User: What is the target, and where does the binder sit on it?

Expert: The target is an NADPH-dependent FMN reductase-like domain-containing protein from Lactococcus. The site spans neighboring helices and loops, mixing aromatic side chains with polar and acidic ones.

User: The target sequence is MNTLLINASAEKGDTTRSIARAISTEFDEIRLVDQNIAQFGQVSEIEKDDFDKVIAKINTADKIIGSPVYWGGLTSLLYTFIDRLGEVYHTPKNPFRDKEVVIIVQGAWPQEVLPHAKVYFEHFAENYNFHLLAIVTNLQEAASVNL

The starting design, a 64-residue helical minibinder, is MTKEEYQEIQREAKELALELVKKGYTVEEALKEIKRRYGNKPPKEKWLLFNAAFRYFFFFKINQ

Structure prediction before any mutation:
Amino acid sequence: MNTLLINASAEKGDTTRSIARAISTEFDEIRLVDQNIAQFGQVSEIEKDDFDKVIAKINTADKIIGSPVYWGGLTSLLYTFIDRLGEVYHTPKNPFRDKEVVIIVQGAWPQEVLPHAKVYFEHFAENYNFHLLAIVTNLQEAASVNL
Amino acid sequence: MTKEEYQEIQREAKELALELVKKGYTVEEALKEIKRRYGNKPPKEKWLLFNAAFRYFFFFKINQ
Repeated sequence: MNTLLINASAEKGDTTRSIARAISTEFDEIRLVDQNIAQFGQVSEIEKDDFDKVIAKINTADKIIGSPVYWGGLTSLLYTFIDRLGEVYHTPKNPFRDKEVVIIVQGAWPQEVLPHAKVYFEHFAENYNFHLLAIVTNLQEAASVNL
Repeated sequence: MTKEEYQEIQREAKELALELVKKGYTVEEALKEIKRRYGNKPPKEKWLLFNAAFRYFFFFKINQ
């Protein structure tokens, strides 16, 4: 079945993809920077955005690789997307249910933010009913993941 | 949800986050307290309040 990389980086570099390839040899990719997803408070100001398209893409995969960027927290792009997931919270439209998920934590200080990321993504998994398999910070850790 | 409702959620969450940082909460303690404080909110509002509070908590904590 399919693996999807959800890339929250604004950067165009290959580091995220290199780590993702150590987790899974093949995957599709969505970059959040390429999507027009309105902040929850601004949804009524537009007719349609890309939120449903992203949800539909997640539904095509059984395995998710998430790549948040941690500089002083998650990027605003990722926060906007996660807030919008409130629209599917506790509904049959939750696209993350039963997915196997690996999170790549990268950035200037991954070890300084890792305790926060662990607490956050464990809570996210509980609320959206997915299986958080690992949080990895480098190629060596990624290569040890069995997706 | 209206823009005004969303903005009030953000304001409420920011106030709680600042309180917890000032009280010296760890990340795990803050999660537990945020979950307790917002536990009776409707599901969508609870999710938004939690995300904002936890985001502001981390932001304030690393910038102390």

How are mutations to the binder judged?

Expert: Each design is compared with the best design so far. All structures and outcomes are computed predictions, not laboratory measurements.

User: What happens with methionine 1 to tyrosine and proline 43 to phenylalanine? Met1 rests on target Phe40, and Pro43 on target Tyr89.

Expert: The design ranks lower. Tyr1 only grazes the target. Phe43 meets target Tyr89 and Tyr128, but binder Trp47 loses its contact with the former and its hydrogen bond to the latter, so the added ring may crowd it.

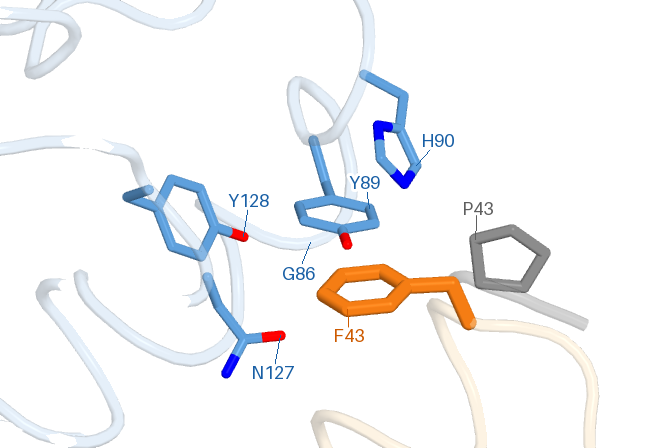
Proline 43 to phenylalanine near target Tyr89 and Tyr128, with the old side chain gray, the new one orange and target residues blue. Dashes in these pictures mark polar contacts in a single prediction; the description keeps to bonds found in a majority of the models.

User: Suppose methionine 1 to tyrosine comes with lysine 3 to glutamate, where Lys3 lies against target Gly41.

Expert: That is predicted to be very harmful, and no reliable binding arrangement emerges. Reversing a charge near an acidic stretch of the target could be unfavorable, but the two effects cannot be separated.

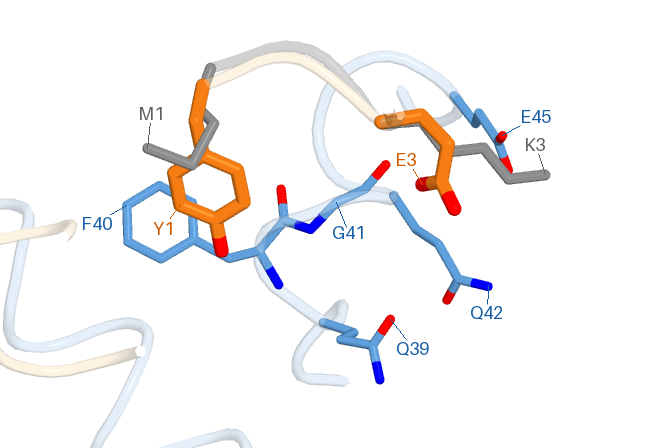
Methionine 1 to tyrosine and lysine 3 to glutamate, overlaid on the earlier pose near target Phe40, Gly41 and Glu45.

User: How about leucine 48 to tryptophan and phenylalanine 54 to leucine? Leu48 touches target Phe40 and Asp83, while Phe54 touches target His116, Val119 and Tyr120.

Expert: This pair ranks lower. Trp48 adds contact with target Gly86 and a hydrogen bond to the Asp83 backbone, while Leu54 keeps only Tyr120. Binder Trp47 loses Gly86, so the bulkier neighbor may compete with it.

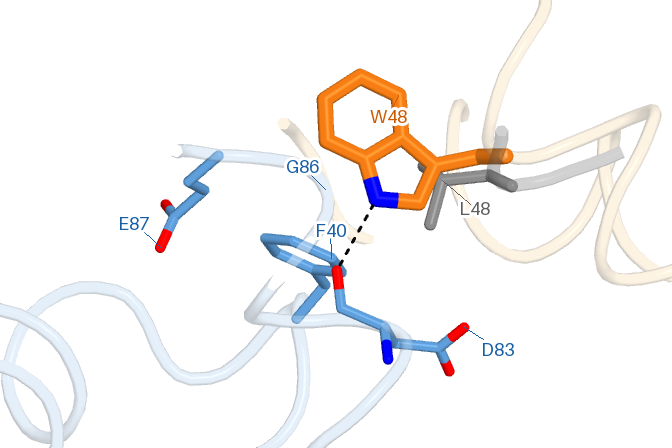
Leucine 48 to tryptophan beside target Phe40, Asp83 and Gly86.

User: And leucine 31 to glutamine with arginine 55 to serine? Leu31 sits against target Val119 and His123, and Arg55 against target Tyr79.

Expert: The ranking falls sharply, and the binder's placement becomes uncertain. Glutamine may suit that hydrophobic contact poorly, and serine is probably too short to reach Tyr79.

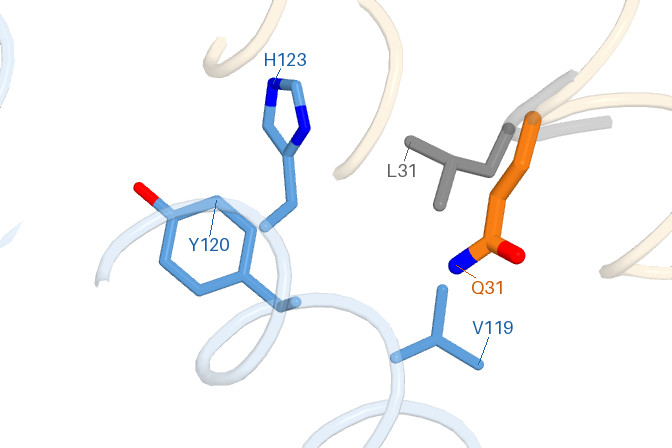
Leucine 31 to glutamine, overlaid on the earlier pose near target Val119 and His123.

User: What if leucine 31 to glutamine joins phenylalanine 54 to leucine? Both original residues touch target Val119.

Expert: This also ranks far lower, with no dependable pose. Gln31 is common to both designs, which casts suspicion on it without isolating it.

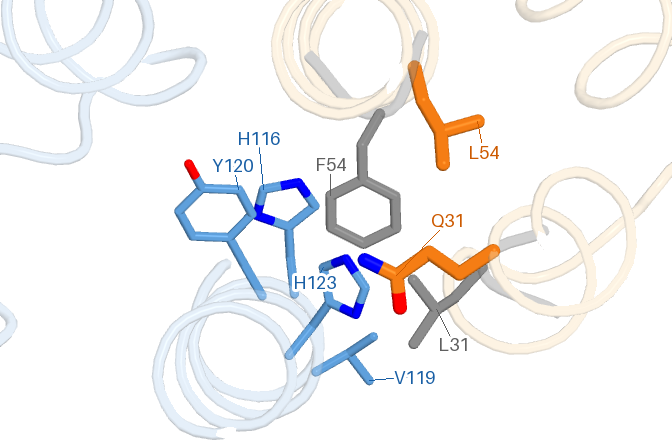
Leucine 31 to glutamine and phenylalanine 54 to leucine, overlaid on the earlier pose near target Val119, Tyr120 and His123.

User: What about valine 27 to alanine and phenylalanine 50 to methionine? Val27 contacts target Val119, and Phe50 contacts target Tyr120 and His123.

Expert: The pair is predicted to be helpful and becomes the best design so far. Ala27 touches target His116 as well as Val119, while Met50 keeps only His123. Slimmer hydrophobic side chains may let the helices settle together, though neither mutation earns the credit alone.

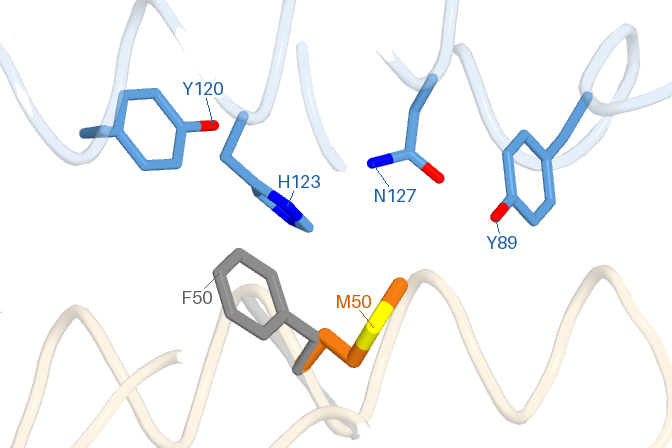
Phenylalanine 50 to methionine near target Tyr120 and His123.

User: With those carried forward, how do proline 43 to glutamate and lysine 44 to glutamate fare? Pro43 touches target Tyr89, and Lys44 touches target Phe40 and Gly86.

Expert: They rank far lower. Glu43 reaches target Tyr89 and His90, Glu44 keeps only Phe40, and binder Trp47 loses its hydrogen bond to target Tyr128. The new negative charges are plausibly repelled by target Glu87 nearby.

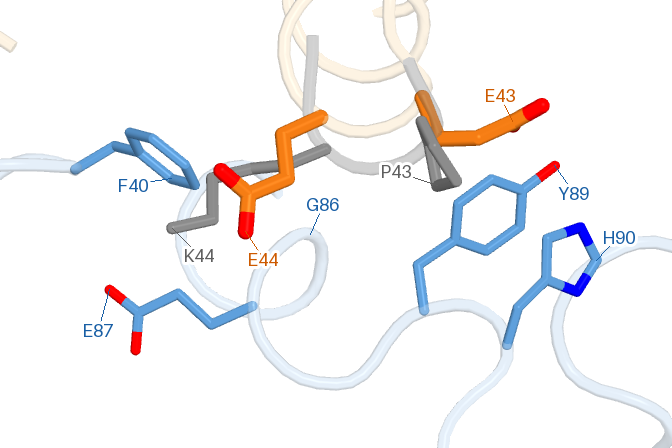
Proline 43 and lysine 44, each to glutamate, near target Phe40, Glu87 and Tyr89.

User: And methionine 1 to leucine with threonine 2 to leucine? Met1 leans on target Phe40, while Thr2 just brushes target Gly41.

Expert: The predicted harm is large. Leu1 makes no stable contact, and Leu2 still only brushes Gly41. Threonine often caps the start of a helix, so its loss may matter, but the contacts hardly explain such a drop.

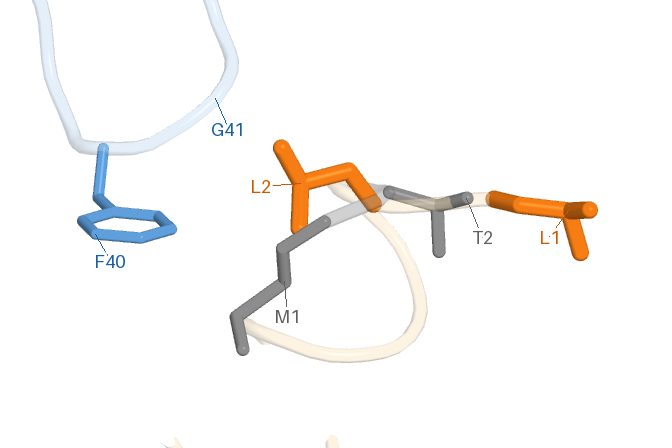
Methionine 1 and threonine 2, each to leucine, near target Phe40 and Gly41, with the old binder overlaid on the new pose.

User: Consider tryptophan 47 to valine and phenylalanine 57 to leucine. Trp47 nestles among target Ile82, Gly86, Tyr89, Phe124, Asn127 and Tyr128, hydrogen bonding to Tyr128 and the Ile82 backbone. Phe57 skims target His116.

Expert: This design ranks far lower. Val47 retains only Tyr89, while Leu57 skims His116 as before. The likely cause is the vacated pocket, since valine can neither fill it nor supply side-chain hydrogen bonds.

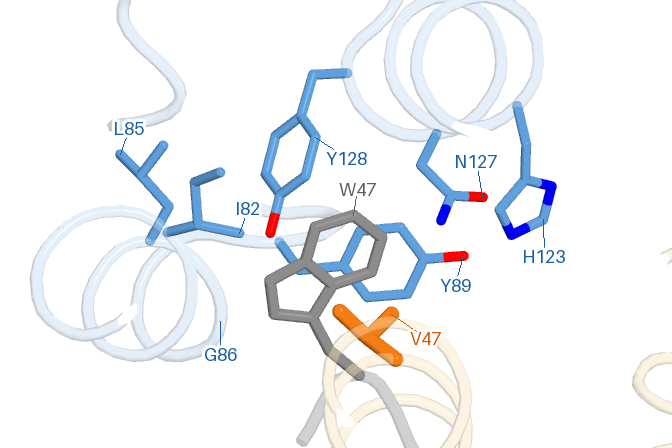
Tryptophan 47 to valine among target Ile82, Tyr89 and Tyr128.

User: What of tyrosine 6 to histidine and lysine 44 to leucine? Tyr6 lies on target Gln39 and Phe40 and hydrogen bonds to Gln39 and Asp83. Lys44 touches target Phe40 and Gly86.

Expert: They are predicted to be harmless, ranking about level, and are not kept. His6 preserves the packing without the hydrogen bonds, and Leu44 keeps the lysine's contacts. Neither those bonds nor the positive charge seems essential.

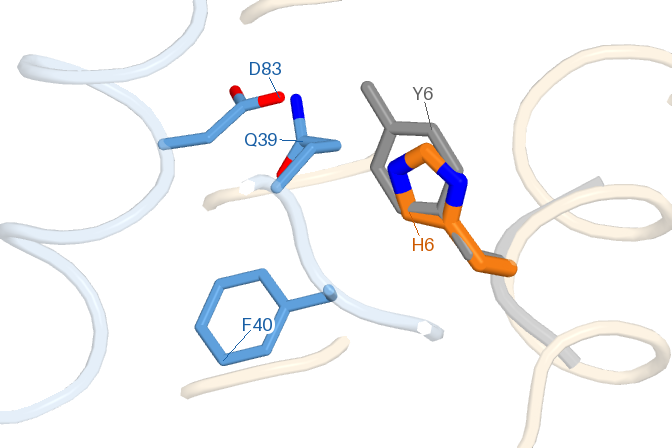
Tyrosine 6 to histidine beside target Gln39, Phe40 and Asp83.

User: How about methionine 50 to glycine and phenylalanine 58 to leucine? Met50 meets target His123, and Phe58 spans target Tyr70, Gly72, Gly73, Val113 and His116.

Expert: The result ranks far lower. Gly50 has no lasting contact, and Leu58 keeps only His116. Either loss could matter, and glycine may also loosen the binder's main interface helix.

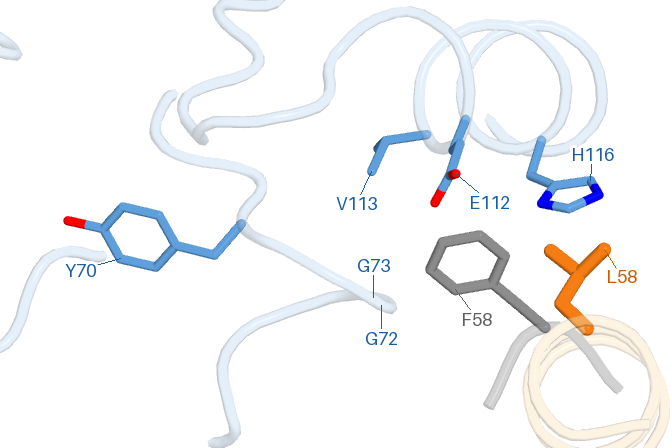
Phenylalanine 58 to leucine near target Tyr70, Val113 and His116.

User: And phenylalanine 58 to leucine alongside phenylalanine 54 to leucine? Phe58 covers that same patch, and Phe54 now touches target Val119 and Tyr120.

Expert: This ranks higher and becomes the best design so far. Leu54 meets target Tyr120 and His123, and Leu58 meets His116. Binder Glu28 gains target Val119, and binder Ile62 gains His116. The smaller side chains may fit this helix better together, which suggests that the earlier drops with these leucines owe more to the accompanying residues.

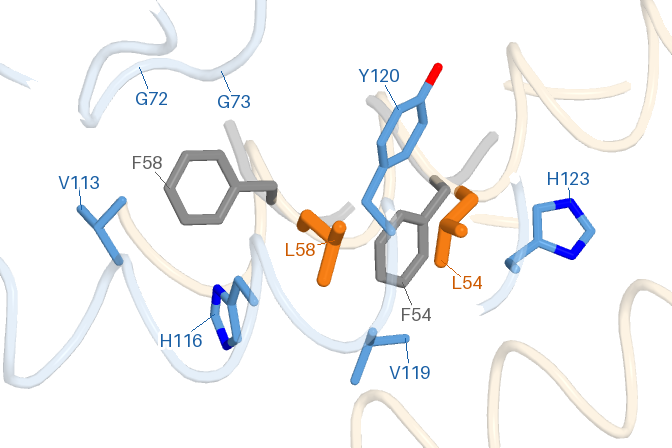
Phenylalanines 54 and 58, each to leucine, near target His116, Tyr120 and His123.

User: Keeping both leucines, what about tyrosine 6 to leucine and alanine 52 to valine? Tyr6 still engages target Gln39, Phe40 and Asp83, while Ala52 grazes target Tyr79.

Expert: The combination is predicted to be harmful. Leu6 touches target Gln39 and Gln42, losing Phe40 and the hydrogen bonds, and Val52 only grazes Asp83. Since histidine is tolerated at position 6, the missing ring may matter more than the bonds, though valine also suits helices poorly.

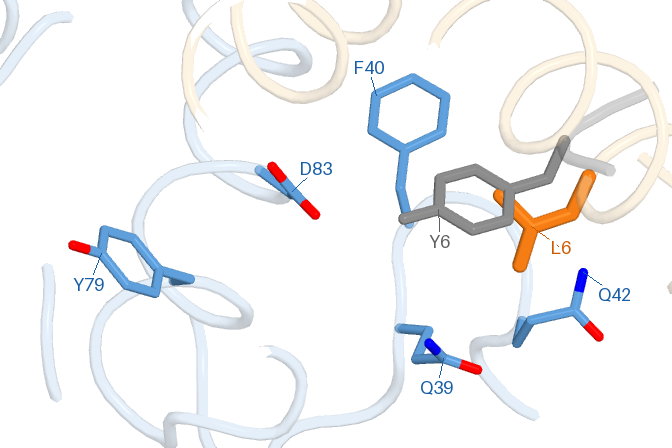
Tyrosine 6 to leucine near target Gln39, Phe40 and Gln42.

User: What happens with leucine 31 to aspartate and tryptophan 47 to glycine? Leu31 contacts target Val119 and His123, and Trp47 fills its pocket, now touching His123 too.

Expert: The design ranks far lower. Asp31 hydrogen bonds to His123 but loses Val119, and Gly47 scarcely reaches target Tyr89. A new polar bond probably cannot offset so much lost packing.

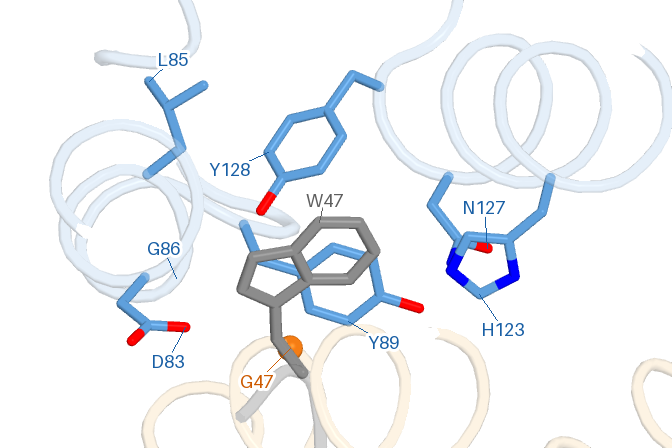
Tryptophan 47 to glycine near target Gly86, Tyr89 and Tyr128.

User: And tyrosine 6 to tryptophan with lysine 61 to glutamine? Tyr6 has its contacts with target Gln39, Phe40 and Asp83, and Lys61 brushes target His116.

Expert: The ranking is essentially unchanged, so neither is adopted. Trp6 keeps the packing and the Gln39 hydrogen bond, again suggesting that various rings work here. Gln61 hydrogen bonds to His116 without an evident net benefit.

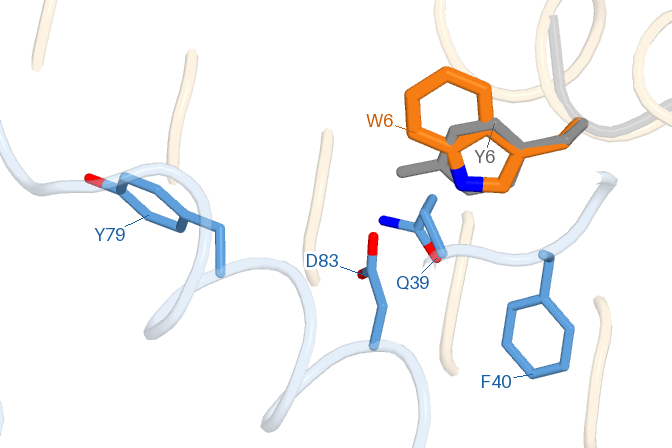
Tyrosine 6 to tryptophan beside target Gln39, Phe40 and Asp83.

User: How do tryptophan 47 to threonine and leucine 54 to glutamine fare? Trp47 occupies the pocket by target Ile82 and Tyr128, and Leu54 rests on target Tyr120 and His123.

Expert: They are predicted to be very harmful. Thr47 only skims target Gly86 and Tyr89, and Gln54 loses His123. Every small replacement for Trp47 accompanies a steep drop, pointing to the emptied pocket, although each comes with another mutation.

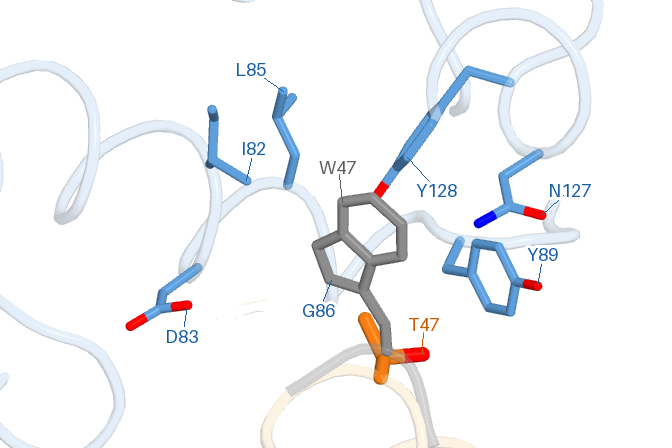
Tryptophan 47 to threonine near target Ile82, Tyr89 and Tyr128.

User: What about methionine 50 to histidine and arginine 55 to glycine? Met50 touches target His123, and Arg55 touches target Tyr79.

Expert: That design ranks lower. His50 keeps His123, but Gly55 has no consistent contact, and binder Tyr6 loses target Gln39. Uncovering Tyr79 or putting glycine in the helix may be responsible.

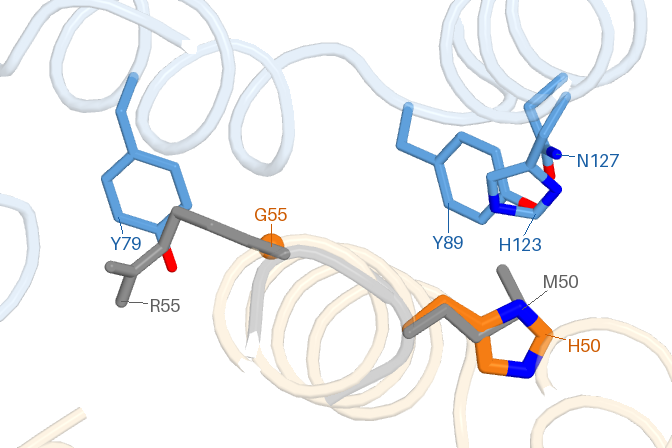
Methionine 50 to histidine and arginine 55 to glycine near target His123 and Tyr79.

User: Which design is best overall?

Expert: The one combining valine 27 to alanine, phenylalanine 50 to methionine, and phenylalanines 54 and 58 to leucine. It ranks far higher than the start, with a confidently predicted interface.

Its sequence is MTKEEYQEIQREAKELALELVKKGYTAEEALKEIKRRYGNKPPKEKWLLMNAALRYFLFFKINQ

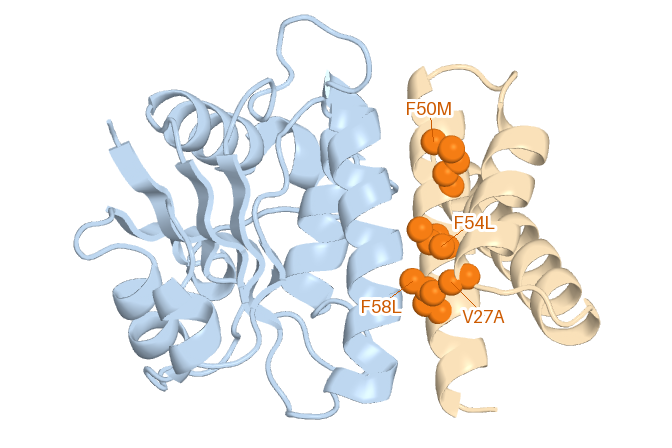
The final complex, with the target pale blue, the binder pale orange and side chains that differ from the start as orange spheres.

User: So what does this target want from a binder?

Expert: With the caution that the mutations all come in pairs, the predictions favor tryptophan at binder position 47, filling the pocket by target Ile82, Tyr89 and Tyr128. Along the target helix bearing His116, Val119, Tyr120 and His123, they favor modest hydrophobic side chains: the binder's Ala27, Leu31, Met50, Leu54 and Leu58. Near target Phe40, they favor a ring at binder position 6 and keeping Met1 and Leu48, with binder Arg55 covering target Tyr79.

They disfavor shrinking Trp47 or crowding it from positions 43 and 48, polar residues at 31, glycine in the main interface helix, and added negative charge facing the target's acidic patches.